# Reshaping an antibody interface against a PepSY domain protein

The starting design was an antibody Fv that the modelling could not place reliably on its target, a PepSY domain-containing protein from unclassified Candidatus Bathyarchaeota.

Target sequence: MTQKSLADSVERERSQAEAGAREFIKQKHSRVERIFLRTVYRERNTWVLHGEVQFKRAYFFGAERSFRLQINPETGEVASYEEHAVSRRNEVK

Starting design: VH: EVQLVESGGGLVQPGGSLRLSCATSGYTFGIYSMHWVRQAPGKGLEWVASINPKYDVPNYNQRFKGRFTISLDKSKRTAYLQMNSLRAEDTAVYYCASKTKYGLDYWGQGTLVTVSS VL: DIQMTQSPSSLSASVGDRVTITCRASQSLIGLLRRPVHWYQQKPGKAPKVLISYVSRLQSGVPSRFSGSGSGTDFTLTISSLQPEDFATYYCQHSYFFRATFGQGTKVEIK

Structure prediction before any mutation:
Amino acid sequence: MTQKSLADSVERERSQAEAGAREFIKQKHSRVERIFLRTVYRERNTWVLHGEVQFKRAYFFGAERSFRLQINPETGEVASYEEHAVSRRNEVK
Amino acid sequence: EVQLVESGGGLVQPGGSLRLSCATSGYTFGIYSMHWVRQAPGKGLEWVASINPKYDVPNYNQRFKGRFTISLDKSKRTAYLQMNSLRAEDTAVYYCASKTKYGLDYWGQGTLVTVSS
Amino acid sequence: DIQMTQSPSSLSASVGDRVTITCRASQSLIGLLRRPVHWYQQKPGKAPKVLISYVSRLQSGVPSRFSGSGSGTDFTLTISSLQPEDFATYYCQHSYFFRATFGQGTKVEIK
Repeated sequence: MTQKSLADSVERERSQAEAGAREFIKQKHSRVERIFLRTVYRERNTWVLHGEVQFKRAYFFGAERSFRLQINPETGEVASYEEHAVSRRNEVK
Repeated sequence: EVQLVESGGGLVQPGGSLRLSCATSGYTFGIYSMHWVRQAPGKGLEWVASINPKYDVPNYNQRFKGRFTISLDKSKRTAYLQMNSLRAEDTAVYYCASKTKYGLDYWGQGTLVTVSS
Repeated sequence: DIQMTQSPSSLSASVGDRVTITCRASQSLIGLLRRPVHWYQQKPGKAPKVLISYVSRLQSGVPSRFSGSGSGTDFTLTISSLQPEDFATYYCQHSYFFRATFGQGTKVEIK
């Protein structure tokens, strides 16, 4: 496999992992408005994706959450998923 | 011994609803995703839906989204397929199956759903 | 989603013949380190059974006359010496992320 062919293969795999992550998050939550993928990298045998999800909504505090998601590229399964509330300056509780 | 047993199939009129059940025993439940696959008489296999038991994340063949809902009851080790607004084209044997690292590895015997006037 | 197209739709062969069934993916699977392409056998009135996982991994208890190969978009199932018990319909399947897509099936009839 040539050097360019390897790079193309890795890029296709990354794109598939990103698509899988977006679909997982859309299925896990209702009312998803937008998903940002901030950092995407491969760690040994998994893809690690960090980002933020924004929700359609008016009255909920914390309309944005950060996430970390790991996908096994061989099976397409989500190996782990974590979410955290995003604190905002000057938010009224 | 891993076993999957479907139930809830039967005859229903167009526009009606049915809920299929997939009772499981052994070590399959809660490890890997649970799937529904259907097969119309004389036709091939068609994937319907799956659910990730760890995160309760459902996935659907887009042909069925909005009409069919997959769910789990972990305490009963049972998966469900709620089918609404049924049409004649939904007539099929419905299988539940469990995905392992080797594919859809465990299958039930199937339950027949017939949608007819 | 990725579509899987099988050929032939059916075939008729004699005991002892070499049989080849092909399956073509609508998009290249080269980007995956392992290709989640599986082969299933289904006999009339029975649930499907996994024969081969990840293109070429023969499942436990499956006779060695069954083999799988392929890359990119093209995958094959081969039965090296057809036996009477191999009368069945065969399906390829792509299993990627949370989804599964079956080929339309190949019915193998024994003459």

All structures and binding outcomes here are predictions from modelled interfaces, not measurements. H: and L: mark the antibody's heavy and light chains, each numbered sequentially. Every variant was built from, and compared with, the best design so far, called the working design.

## 1. H:Asn52 to Gln, L:Tyr96 to His, L:Phe97 to Tyr

These fairly conservative mutations in CDR-H2 and CDR-L3 left the prediction about level. Neither design settled into a trustworthy position, and the starting sequence was retained.

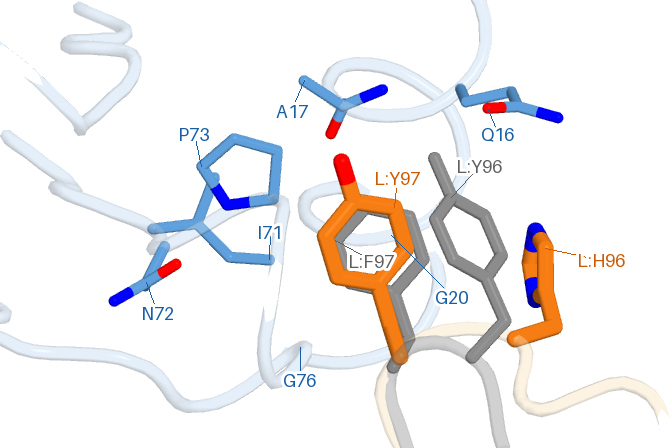
L:Phe97 to Tyr and L:Tyr96 to His, with old side chains gray, new ones orange, and target residues including Gln16 and Ile71 blue. In every panel, a dashed line is a polar contact in that particular model; only those that persist from model to model count as bonds in the text.

## 2. H:Val57 to Trp

This CDR-H2 mutation came out behind in the prediction and was dropped. Tryptophan is much bulkier than valine, but without a dependable pose no clash could be established.

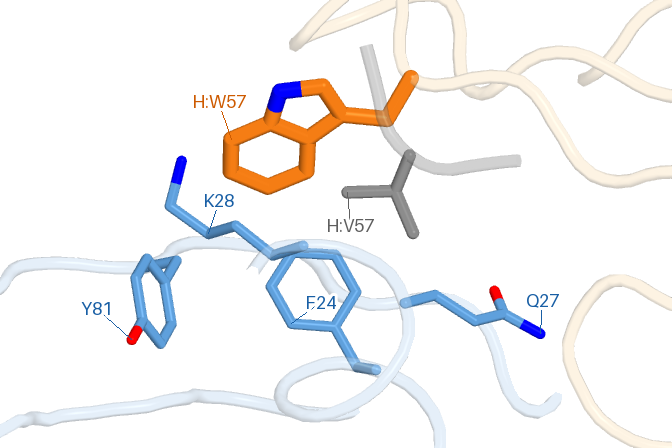
H:Val57 to Trp with target Phe24, Gln27, Lys28 and Tyr81.

## 3. H:Val57 to Gln, L:Phe97 to Asn

Replacing hydrophobic side chains with amides in CDR-H2 and CDR-L3 was expected to reduce affinity, so neither was kept. Lost nonpolar surface may have mattered, though the placement remained uncertain.

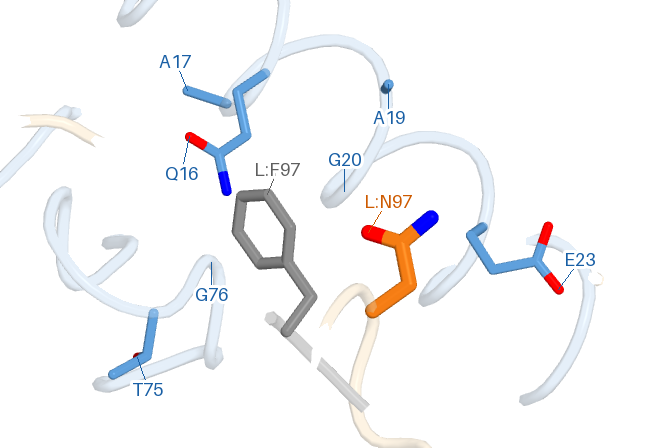
L:Phe97 to Asn with target Gln16, Gly20 and Gly76.

## 4. H:Tyr55 to Leu, L:Ser95 to Arg, L:Phe97 to Trp

The predicted effect was negative, and the variant was discarded. CDR-H2 lost an aromatic ring while CDR-L3 gained bulk and charge, but no reliable contacts explained the decline.

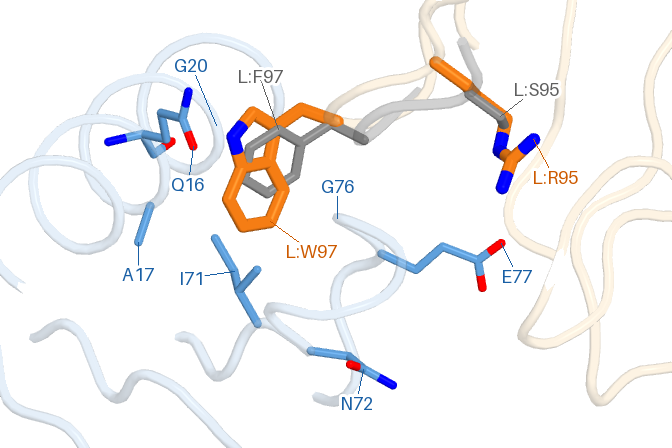
L:Phe97 to Trp and L:Ser95 to Arg with target Gln16, Ile71 and Glu77.

## 5. H:Ser33 to Gln, L:Gly31 to Arg

Longer polar side chains in CDR-H1 and CDR-L1 made little predicted difference and were not adopted. The antibody's orientation was still unresolved.

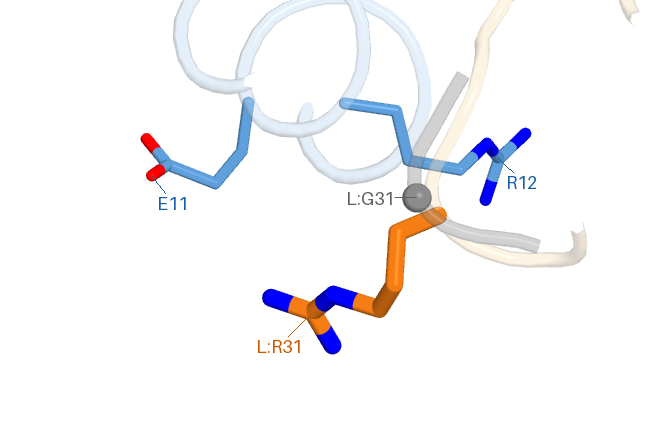
L:Gly31 to Arg near target Glu11 and Arg12, with the old binder laid onto the new pose.

## 6. H:Pro58 to Leu, H:Asn59 to Tyr, L:Leu32 to Tyr

This variant roughly tied with the working design in the prediction and did not replace it. Larger side chains in CDR-H2 and CDR-L1 offered more packing surface, yet no convincing complex emerged.

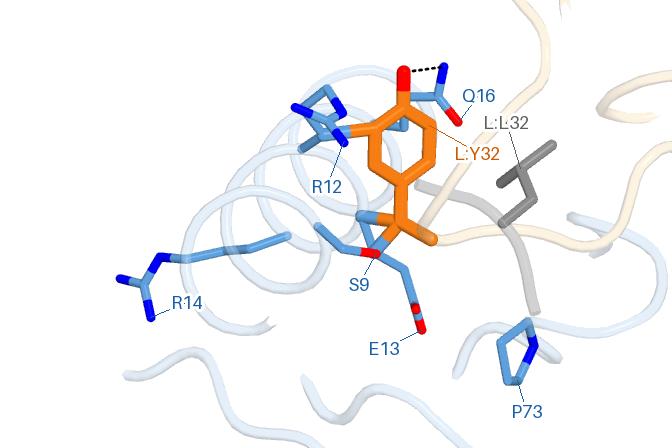
L:Leu32 to Tyr with target Arg12, Glu13, Gln16 and Pro73.

## 7. H:Tyr55 to Ala, L:Phe97 to Glu

Removing these aromatic rings from CDR-H2 and CDR-L3 was expected to reduce affinity, and both rings were retained. The pose was again too uncertain to supply a reason.

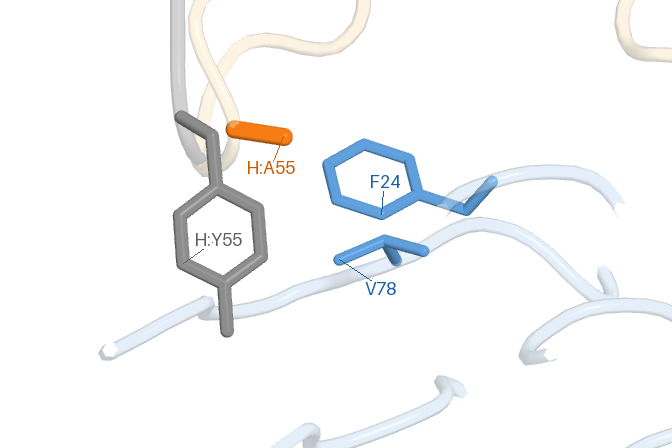
H:Tyr55 to Ala near target Phe24 and Val78, with the old binder laid onto the new pose.

## 8. L:Arg99 to Lys

The predicted effect of this CDR-L3 swap was neutral. It preserved the positive charge without clarifying the placement, so the starting sequence remained the working design.

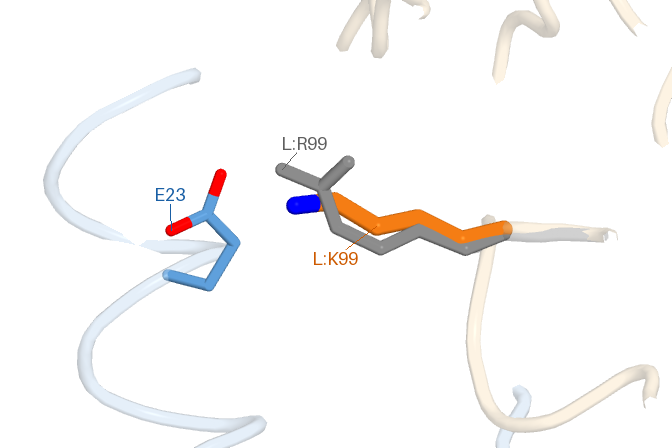
L:Arg99 to Lys with target Glu23.

## 9. L:Leu32 to Phe, L:Phe98 to Tyr

This pair came out ahead in the prediction and became the working design, now with a credible pose. In CDR-L1, L:Phe32 rested against Gln16 on a target helix. In CDR-L3, L:Tyr98 lay against target Glu77 and hydrogen-bonded to the backbone of target Val78, on a strand.

Tyrosine's hydroxyl allows a bond that phenylalanine's side chain cannot make, and may have helped fix the orientation. The mutations arrived together, however, so neither could take sole credit.

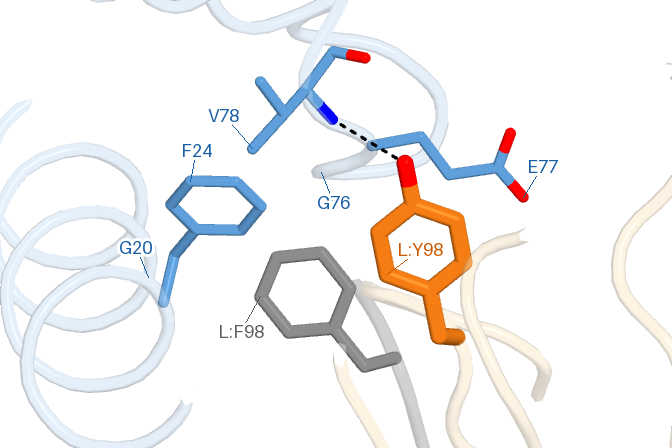
L:Phe98 to Tyr with target Phe24, Glu77 and Val78.

## 10. H:Asn59 to Tyr

This CDR-H2 mutation was expected to enhance affinity and was carried forward. Asparagine had made no lasting contact, whereas tyrosine packed against Glu23 on the target helix, probably thanks to its longer reach. Variant 6 had included it without predicted gain, but alongside other mutations and before the pose had settled.

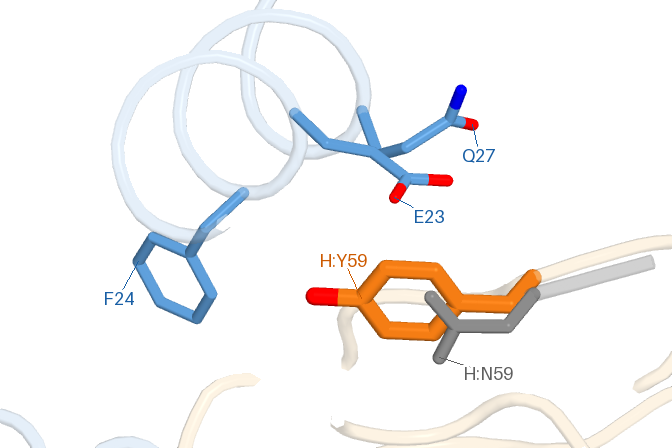
H:Asn59 to Tyr with target Glu23, Phe24 and Gln27.

## 11. L:Tyr96 to Val, L:Phe97 to Ser, L:Tyr98 to Ser

Stripping these rings from CDR-L3 had a negative predicted effect, and the variant was set aside. L:Tyr96 had only grazed target Gln16, and valine merely brushed target Thr75. L:Phe97 had covered target Gln16, Gly20, Ile71 and Gly76, while its replacement made a backbone-to-backbone hydrogen bond with target Thr75. L:Ser98 lost the bond to target Val78 and scarcely reached Glu77. The new hydrogen bond apparently could not repay these losses.

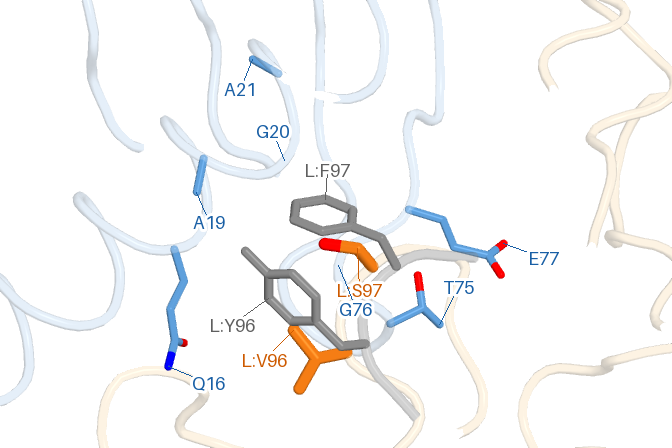
L:Phe97 to Ser and L:Tyr96 to Val with target Gln16, Gly20, Thr75 and Gly76.

## 12. L:Phe32 to Asp

Predicted affinity hardly moved with this CDR-L1 mutation, and phenylalanine stayed. Aspartate gave up the packing on target Gln16, while L:Arg99 gained packing against target Glu23. Either that compensated, or the ring contributed little at this stage.

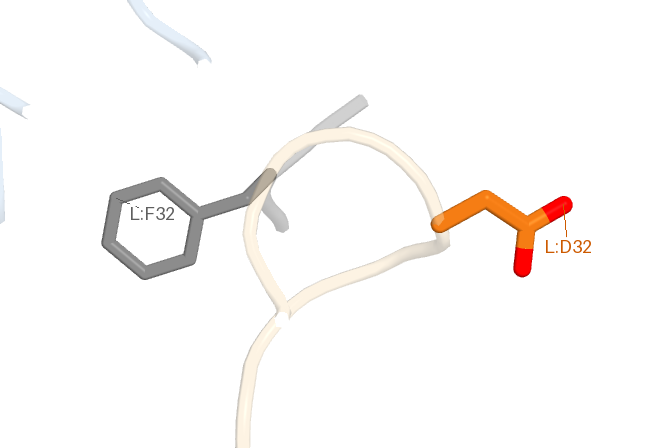
L:Phe32 to Asp, with the old binder laid onto the new pose and no target residue close enough to draw.

## 13. H:Tyr55 to Arg, H:Tyr59 to Lys, L:Phe97 to Tyr

This variant fell far behind in the prediction and was rejected. It could no longer be placed with confidence. In CDR-H2, H:Tyr55 had packed against target Phe24, Val78, Ser80 and Tyr81 and hydrogen-bonded to the Tyr81 backbone, while H:Tyr59 had leaned on target Glu23.

Flexible, charged side chains may have been poor substitutes for those rings, and a hydroxyl may not have suited L:Phe97's niche by target Gly20 and Ile71. The individual effects could not be separated.

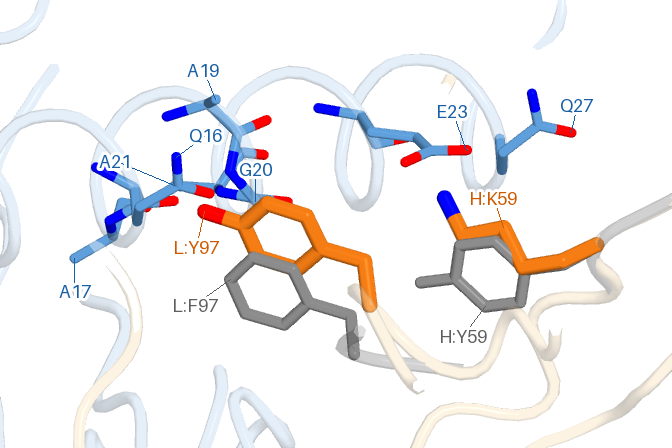
L:Phe97 to Tyr and H:Tyr59 to Lys, laid onto the earlier pose, with target Gln16, Gly20, Glu23 and Gln27.

## 14. L:Tyr96 to Asp, L:Arg99 to Pro

These CDR-L3 mutations were expected to reduce affinity sharply and were not kept. L:Asp96 turned a glancing contact with target Gln16 into a hydrogen bond, but proline removed L:Arg99's salt bridge to target Glu23. The unchanged L:Tyr98 also lost its hold on target Glu77 and Val78, perhaps because proline's constrained backbone reshaped the loop. New hydrogen bonds from H:Ser33, H:Asn52 and H:Lys99 did not offset this.

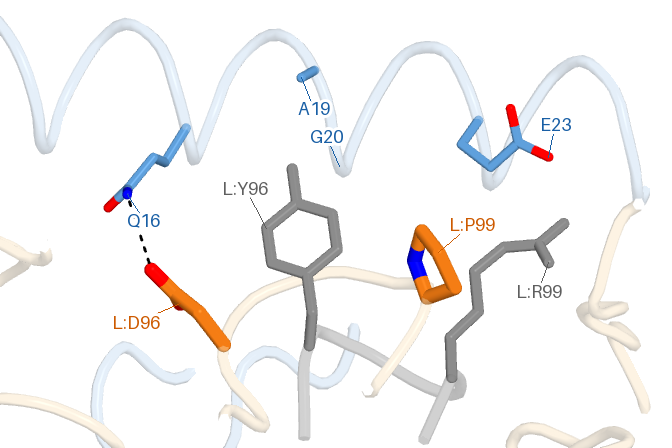
L:Tyr96 to Asp and L:Arg99 to Pro with target Gln16, Ala19, Gly20 and Glu23.

## 15. L:Tyr54 to Asp

This CDR-L2 mutation left the prediction essentially unchanged and was not adopted. Tyrosine had only skimmed target Thr75, so there was probably little to lose. Aspartate made no persistent contact, while L:Leu33 gained packing on target Gly76.

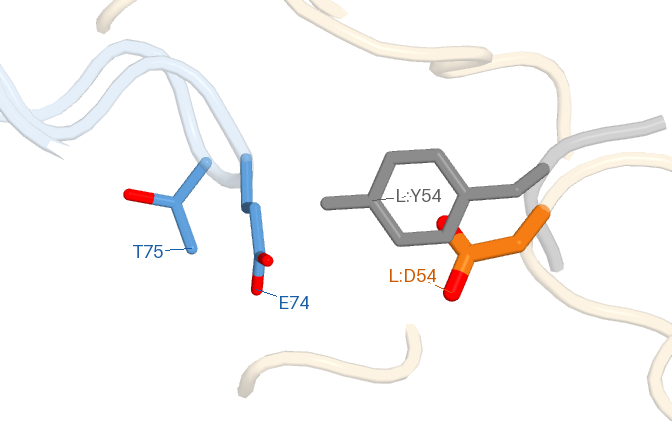
L:Tyr54 to Asp with target Glu74 and Thr75.

## 16. H:Ser33 to Lys

The predicted effect in CDR-H1 was negative, so serine stayed. Lysine formed a salt bridge with target Glu77 where serine had no stable contact, so the contacts did not explain the result. In general, taking charged groups out of water can cost more than pairing them returns.

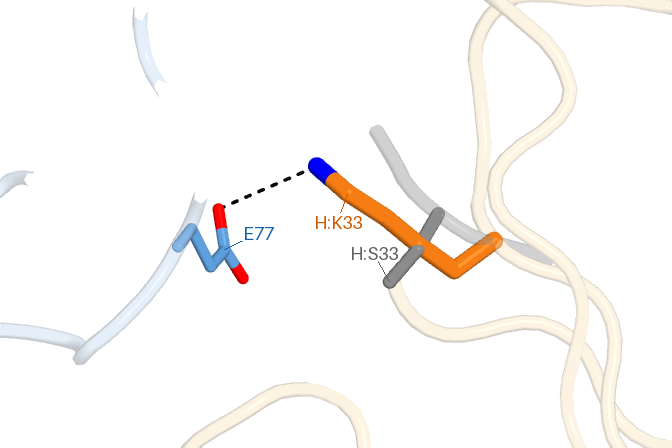
H:Ser33 to Lys with target Glu77.

## 17. H:Phe29 to Pro, L:Ile30 to Arg, L:Pro36 to Gln

Together these mutations were expected to enhance affinity greatly, and all entered the working design. In CDR-L1, isoleucine had hardly reached target Arg12. L:Arg30 packed against it despite their like charges, and its backbone hydrogen-bonded to target Gln16. L:Gln36 bonded to the backbone of target Glu74 and Thr75, where proline had made no steady contact. In CDR-H1, neither H:Phe29 nor its replacement engaged the target.

Elsewhere, H:Tyr32 gained packing on target Thr75 and Glu77, and L:Phe32 on target Glu13, while L:Arg34 lost its packing and salt bridge with target Glu74. This suggested a broader resettling of the loops, attributable to no single mutation.

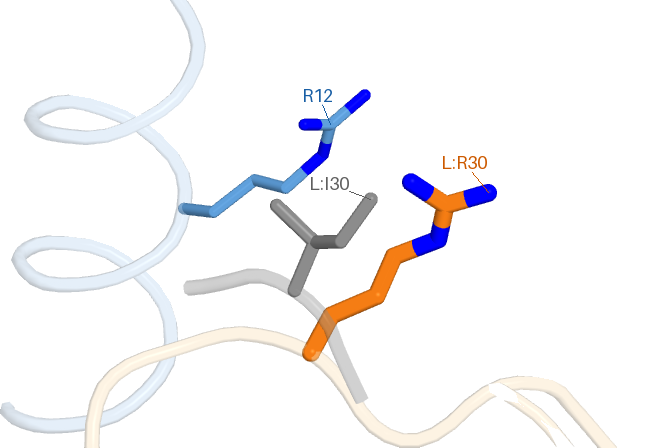
L:Ile30 to Arg with target Arg12.

## 18. H:Tyr32 to Phe, L:Tyr54 to Asp, L:Tyr98 to Phe

The predicted effect was strongly negative, and the working design stood. In CDR-H1, H:Phe32 kept its packing on target Glu77 but lost Thr75. L:Phe98 also stayed against target Glu77, but without the hydrogen bonds to that residue and the Val78 backbone. L:Asp54 removed a bond to the backbone of target Glu74, which L:Tyr54 had not yet formed when variant 15 was tried.

H:Lys54, L:Leu33 and L:Gln36 also lost hydrogen bonds, and new contacts with target Gln27 and Lys28 did not compensate. The tyrosine hydroxyls, taken together, probably supported a wider network.

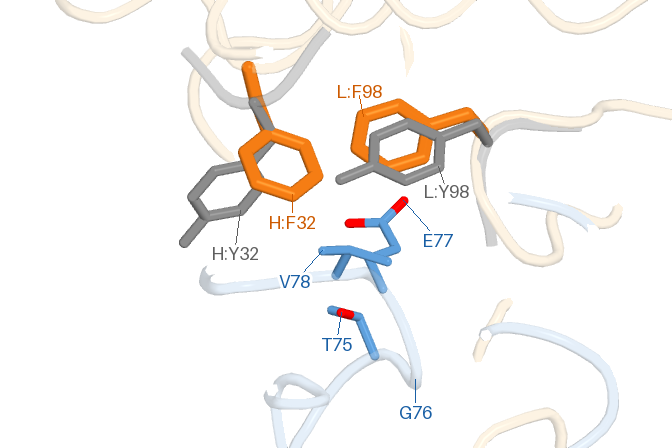
L:Tyr98 to Phe and H:Tyr32 to Phe with target Thr75, Gly76, Glu77 and Val78.

## What the target wants from a binder

Variant 17 was the best design, far ahead of the start in the prediction and confidently placed. It carried its own mutations plus those of variants 9 and 10.

Final design: VH: EVQLVESGGGLVQPGGSLRLSCATSGYTPGIYSMHWVRQAPGKGLEWVASINPKYDVPYYNQRFKGRFTISLDKSKRTAYLQMNSLRAEDTAVYYCASKTKYGLDYWGQGTLVTVSS VL: DIQMTQSPSSLSASVGDRVTITCRASQSLRGFLRRQVHWYQQKPGKAPKVLISYVSRLQSGVPSRFSGSGSGTDFTLTISSLQPEDFATYYCQHSYFYRATFGQGTKVEIK

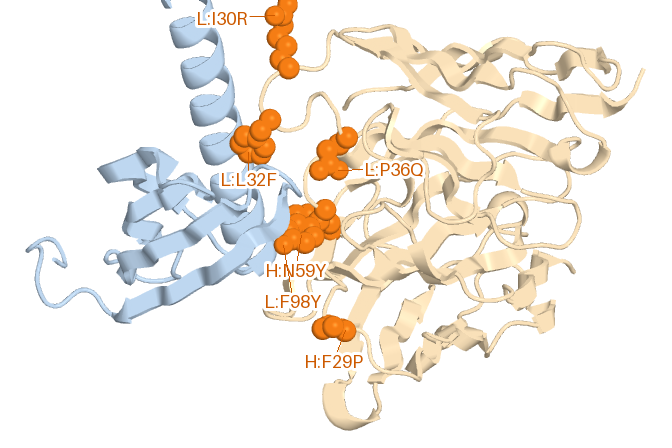
The final complex, with the target pale blue, the binder pale orange and side chains that differ from the start as orange spheres.

Along the target helix, the predictions favored nonpolar and aromatic packing: L:Phe97 over target Gly20 and Ile71, H:Tyr59 against target Glu23 and Gln27, and H:Tyr55 and H:Val57 around target Phe24. L:Arg99 supplied a positive partner for target Glu23. L:Arg30, L:Phe32 and L:Leu33 offered backbone hydrogen bonds to target Gln16, with the L:Phe32 ring now reaching target Trp47, Ile71 and Pro73.

Along the target loop and strand from Glu74 to Tyr81, they favored side chains that hydrogen-bond to backbone: L:Gln36, L:Tyr54, L:Tyr98, H:Lys54 and H:Tyr55. Target Glu77 also received packing from H:Tyr32 and a salt bridge from H:Lys99.

The predictions disfavored Trp at H:Val57 and Lys at H:Ser33, despite the latter's new salt bridge. They also went against combinations that traded the central rings for small or charged side chains, removed bonding tyrosine hydroxyls, or put proline in place of L:Arg99.